The target is a peptidase inhibitor I78 family protein from Pseudomonas.

Target sequence: MTNEEALQQIRHLIGTRFVPSVVAYIRELTGITTIRAGHVRTTDIRTNRLNINEDPAGNIHSFSFN

Starting minibinder: MNRLGMSPEELIEVNDREFRNGVRYLLELSGMPIERIKRIARKMIDSGMEMLRENGVSEETIREIRRRFERAYEELLGSQ

Computed backbone of the complex, before any changes:
């Protein structure tokens, strides 16, 4: 599944309030295992990591790969 | 204090709502077989509790959220 195809599978989450269980939901829909939520950090760097970007209210605003 | 910025009661309600919305999307719109939906929901429950802990949510609140998720699982998936 391409990054663009993955984004199509999960775009219905944009505008919803972020909750931790959504990470497993995204993994199962897309097959992407390397996922970063706004408050979770790692010390490694991955070029195809999916980021869940939240607005200040905690709503999912967008997704990005970096 | 938790890094999600919500009271325990807000956390419980928001998590319950979003879990139910996710499962309903899978049931109504995804076209997935029920056994896959059940596996996804189980993984959402298990990994969600660990992430709540990592974000500073108390064990007492996590227990209540898990209880709500298990109830939702039975209501939405238990007869499938």
């Amino acid at each position: 599944m391409t990054n663009e195809e993955a984004l199509q599978q999960i775009r219905h989450l944009i505008g919803t309030r972020f909750v931790p269980s959504v990470v497993a939901y995204i993994r199962e829909l897309t097959g992407i295992t390397t996922i970063r939520a706004g408050h979770v950090r790692t010390t490694d760097i991955r070029t195809n990591r999916l980021n869940i970007n939240e607005d200040p209210a905690g709503n999912i605003h967008s997704f990005s790969f970096n | 204090m938790n890094r999600l910025g919500m009271s325990p009661e807000e956390l419980i309600e928001v998590n319950d709502r979003e879990f139910r919305n996710g499962v309903r999307y899978l049931l109504e719109l995804s076209g997935m077989p029920i056994e896959r939906i059940k596996r996804i929901a189980r993984k959402m429950i298990d990994s969600g509790m660990e992430m709540l802990r990592e974000n500073g949510v108390s064990e007492e609140t996590i227990r209540e959220i898990r209880r709500r998720f298990e109830r939702a699982y039975e209501e939405l998936l238990g007869s499938q």

All structures and binding effects here are computed estimates that no experiment has tested.

## Candidate 1

What does I40N/K43F do in the binder's second helix?

Prediction: It comes out far behind the starting design. Binder I40 packs against target Y25 and E28, and K43 against E28. The candidate has no reliable pose, perhaps because asparagine is too polar for that packing and phenylalanine removes a positive charge beside an acid.

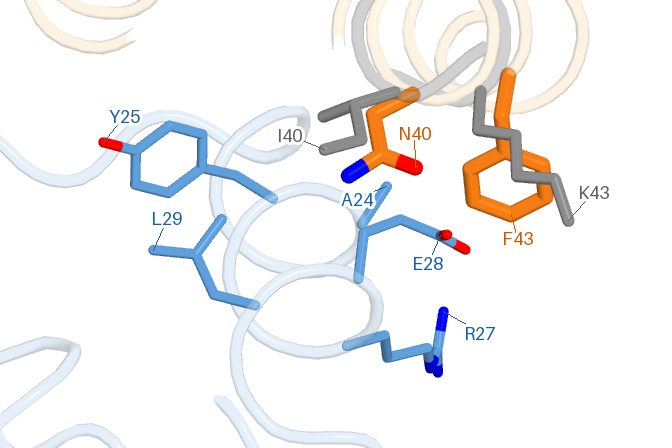
I40N/K43F overlaid on the earlier pose near target Y25 and E28, with old side chains gray, new ones orange and target residues blue. In every panel, a dashed line is a polar contact in that particular model; some don't hold up in repeat predictions, and the text doesn't count them.

## Candidate 2

How does R3S/N15S/E18D/I40L fare?

Prediction: It falls far behind. In helix 1, binder N15 and E18 rest on target V19, which their shorter replacements only graze. L40 keeps target E28 but loses Y25. The binder shifts, gaining contacts near its N-terminus while losing its R36 hydrogen bond to the target's E28 backbone.

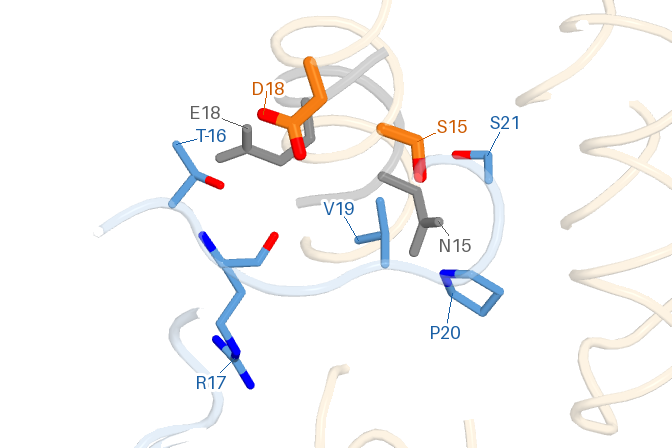
E18D and N15S beside target T16, R17, V19 and S21.

## Candidate 3

What about R3Y/L4F/M44H/N55L?

Prediction: This comes out far behind, with no dependable placement. Binder positions 3, 4 and 55 are peripheral, whereas M44 in helix 2 lies against target S21 and Y25. A rigid, polar histidine may fit there less well than flexible methionine.

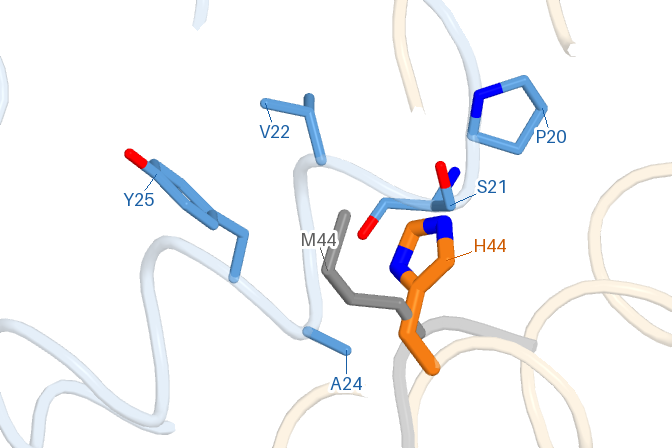
M44H overlaid on the earlier pose near target S21 and Y25.

## Candidate 4

Where does M6I/G22S/Y25V/M32P land?

Prediction: Far behind, and without a settled pose. Binder loop residues M6 and M32 contact target R17 and L29, while the binder's Y25 in helix 1 meets target H12. Valine may lack the ring's reach, and proline may constrain the loop.

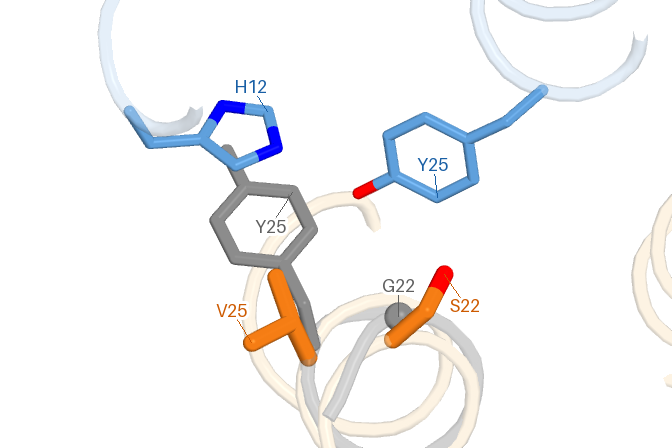
Y25V and G22S overlaid on the earlier pose near target H12 and Y25.

## Candidate 5

What follows from E18D/I40L/K43E/S47L?

Prediction: The candidate trails by a wide margin, and its pose is uncertain. K43E puts an acid where the binder's second helix meets target E28, which could cause repulsion. E18D also shortens the side chain that reaches target V19.

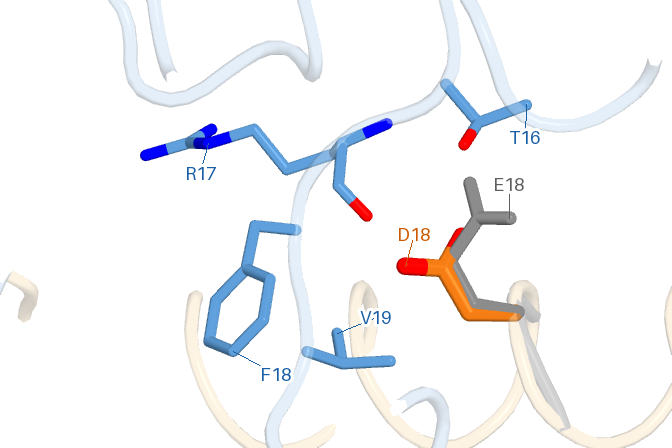
E18D overlaid on the earlier pose near target R17 and V19.

## Candidate 6

How does R3S/S47D/M51Y/F69L compare?

Prediction: It ends up far behind. In binder helix 2, D47 gains a salt bridge to target R27, and Y51 covers target F18 and P20 where methionine met P20 and V23. Binder position 69 in helix 3 loosens from target S21, and I40 loses target Y25. These losses may outweigh the new charge pair.

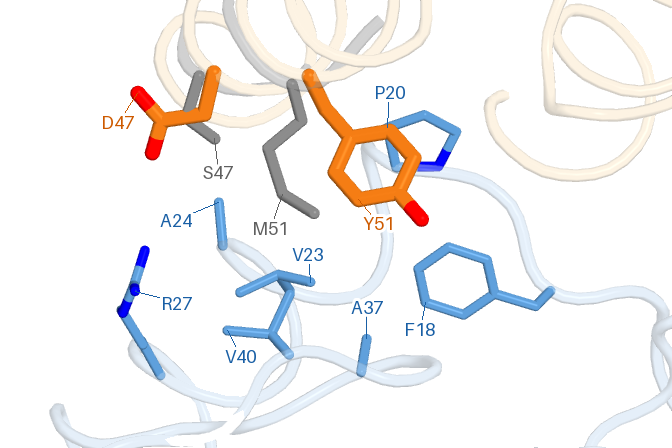
M51Y and S47D with target F18, P20, V23 and R27.

## Candidate 7

What happens with Y25E/L26F/R36S/N55Q?

Prediction: It lands far behind, lacking a credible pose. Binder Y25 and L26 pack against target H12 and Y25, respectively, and binder R36 hydrogen-bonds to the target's E28 backbone. Serine is probably too short for that bond, and glutamate offers no ring for the histidine.

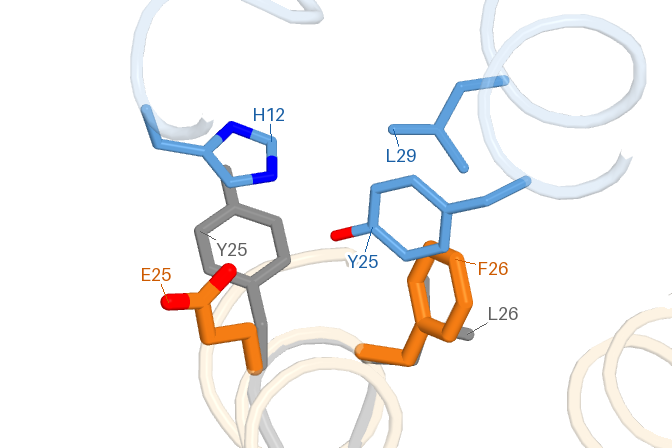
L26F and Y25E overlaid on the earlier pose near target H12, Y25 and L29.

## Candidate 8

What does M44H/N55R do in helix 2?

Prediction: The pair comes out far behind, with no trustworthy placement. Binder N55 only brushes target H39 and V40, so suspicion falls again on replacing the methionine against target S21 and Y25, though M44H is never tested alone.

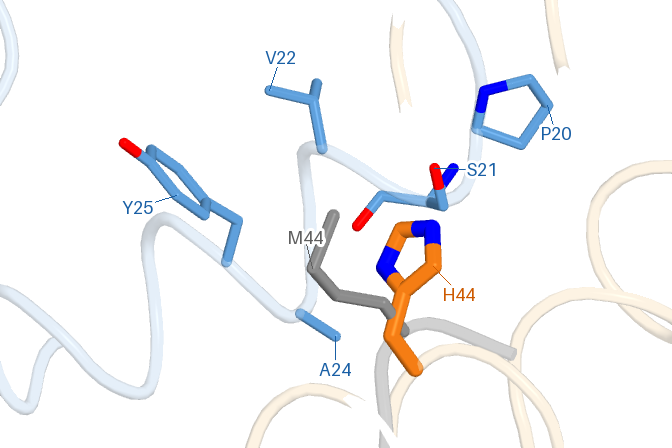
M44H overlaid on the earlier pose beside target S21, A24 and Y25.

## Candidate 9

And E18R/L52F?

Prediction: This too is far behind, its pose unresolved. E18R reverses a binder charge near target R17, which may repel it. L52F adds bulk where helix 2 touches target P20.

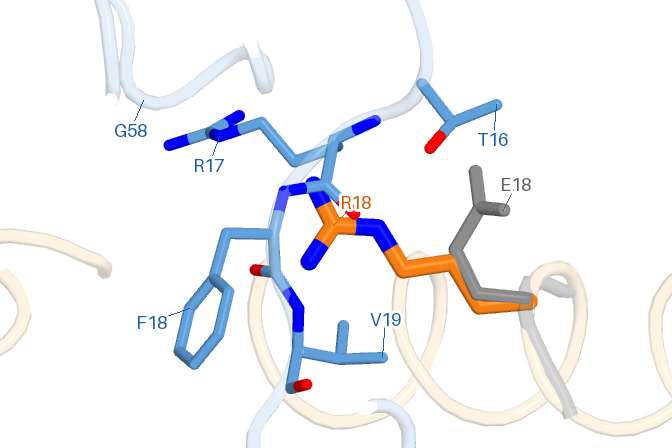
E18R overlaid on the earlier pose near target R17 and V19.

## Candidate 10

How does R3H/V14L/E18S/G48Y perform?

Prediction: It finishes far behind and finds no firm pose. Binder V14 and E18 contact the target loop at R17 and V19, and serine may be too short to reach it. G48Y could also crowd target P20 and S21, which the glycine just skims.

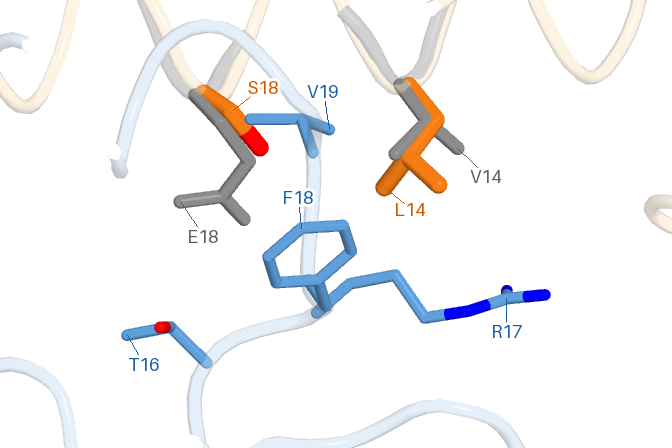
E18S and V14L overlaid on the earlier pose near target R17 and V19.

## Candidate 11

What comes of I40N/N55I?

Prediction: It drops far behind, without a convincing pose. Both candidates carrying binder N40 fare poorly, suggesting that the patch at target Y25 and E28 prefers a nonpolar partner.

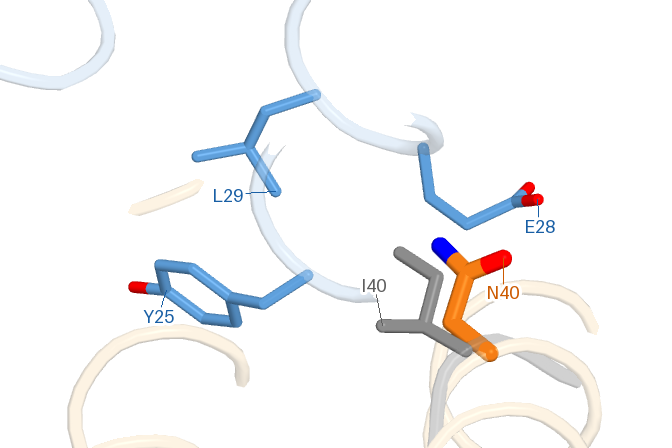
I40N overlaid on the earlier pose near target Y25, E28 and L29.

## Candidate 12

Where does G22R/I40L stand?

Prediction: It comes out ahead and becomes the working design. Binder G22 in helix 1 hardly reaches target Y25, whereas arginine's long chain lies against target L13, V22 and Y25. L40 retains isoleucine's contacts, and binder R36 gains a salt bridge to target E28, although binder M32 and K43 lose packing. Since I40L also appears in losing candidates, R22 is the likelier contributor, but neither is tested alone.

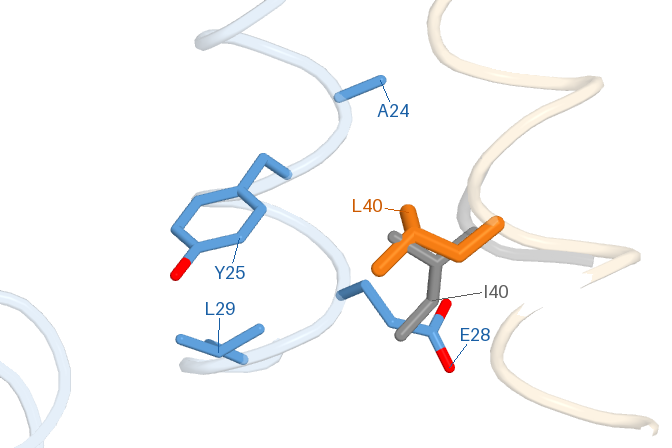
I40L against target A24, Y25, E28 and L29.

## Candidate 13

What does L26E/R36E/M44F/F69P do to the working design?

Prediction: It falls far behind, with no reliable pose. R36E turns the binder's partner for target E28 into a like charge. L26E and M44F alter two binder contacts with target Y25, and proline at 69 may disrupt helix 3.

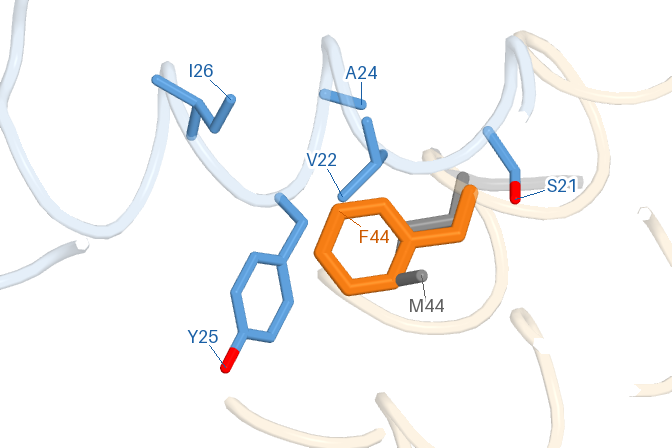
M44F overlaid on the earlier pose near target S21 and Y25.

## Candidate 14

How about S47L/L76Y?

Prediction: The pair comes out far behind, its placement uncertain. Binder S47 only grazes target A24, and L76 in helix 3 has no lasting target contact, so the contacts do not explain this result.

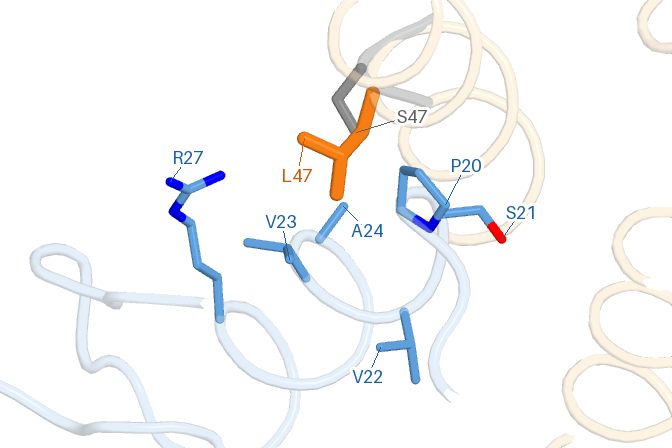
S47L overlaid on the earlier pose near target S21, A24 and R27.

## Candidate 15

What is the effect of E18K/L26I/S47E/L52S?

Prediction: It sits far behind, with no dependable pose. Binder E18 now packs against target R17 as well as V19, so lysine may meet a like charge. L52S also strips away nonpolar surface facing target P20.

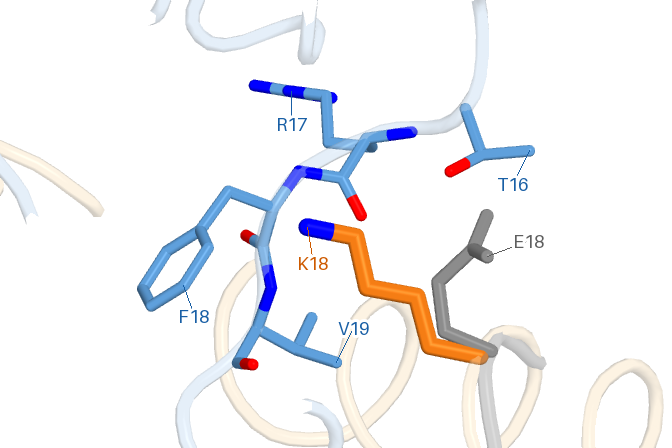
E18K overlaid on the earlier pose near target R17 and V19.

## Candidate 16

How does S47L/G48D/M51Y/S79G fare?

Prediction: It comes out ahead and becomes the working design. In binder helix 2, D48 replaces a glancing glycine contact with packing on target V19 and S21, plus hydrogen bonds to S21's backbone and side chain. L47 also meets S21, and Y51 covers target V19 and P20. Binder N15 and E18 let go of V19, and G79 makes no lasting contact. D48 plausibly helps by capping the start of a target helix, but the credit belongs to the set.

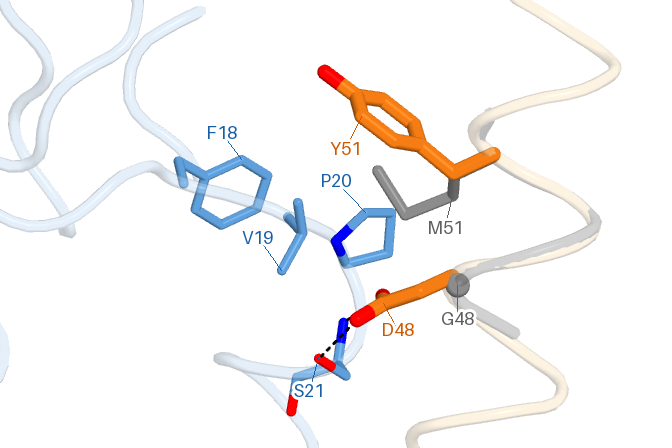
G48D and M51Y beside target V19, P20 and S21, with the old binder overlaid on the new pose.

## What the target wants

The best design carries G22R/I40L/S47L/G48D/M51Y/S79G and comes out far ahead of the start in the prediction, with a confidently modeled interface.

Final sequence: MNRLGMSPEELIEVNDREFRNRVRYLLELSGMPIERIKRLARKMIDLDMEYLRENGVSEETIREIRRRFERAYEELLGGQ

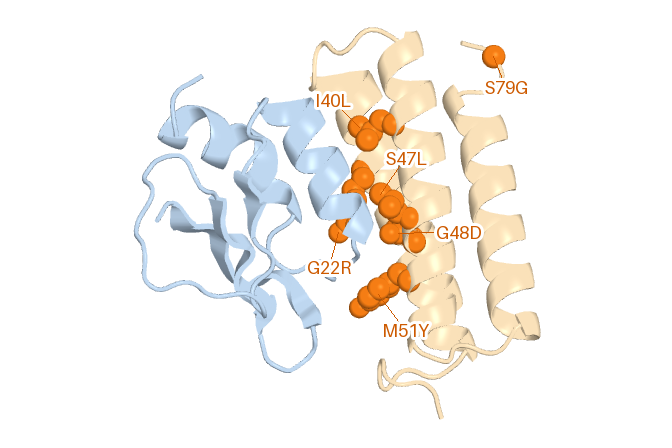
The final complex, with the target pale blue, the binder pale orange and substituted side chains as orange spheres.

The predictions favor nonpolar binder side chains around target Y25, here L26, L40 and M44. They favor a long arginine at binder 22, which in the final model packs against target L13 and Y25 and hydrogen-bonds to T16 and the R17 backbone. Binder R36 supplies the positive charge for target E28, while binder M6, V14 and E18 meet target R17, and the binder's Y25 ring meets target H12 and L29. At target V19 to S21, the favored arrangement is a small hydrogen-bond acceptor, binder D48, flanked by L47 and Y51.

The predictions disfavor acids facing target E28, shortening or reversing the charge of binder E18, and polar replacements at binder 26, 40 and 44. Every candidate combines substitutions, so these preferences remain inferences.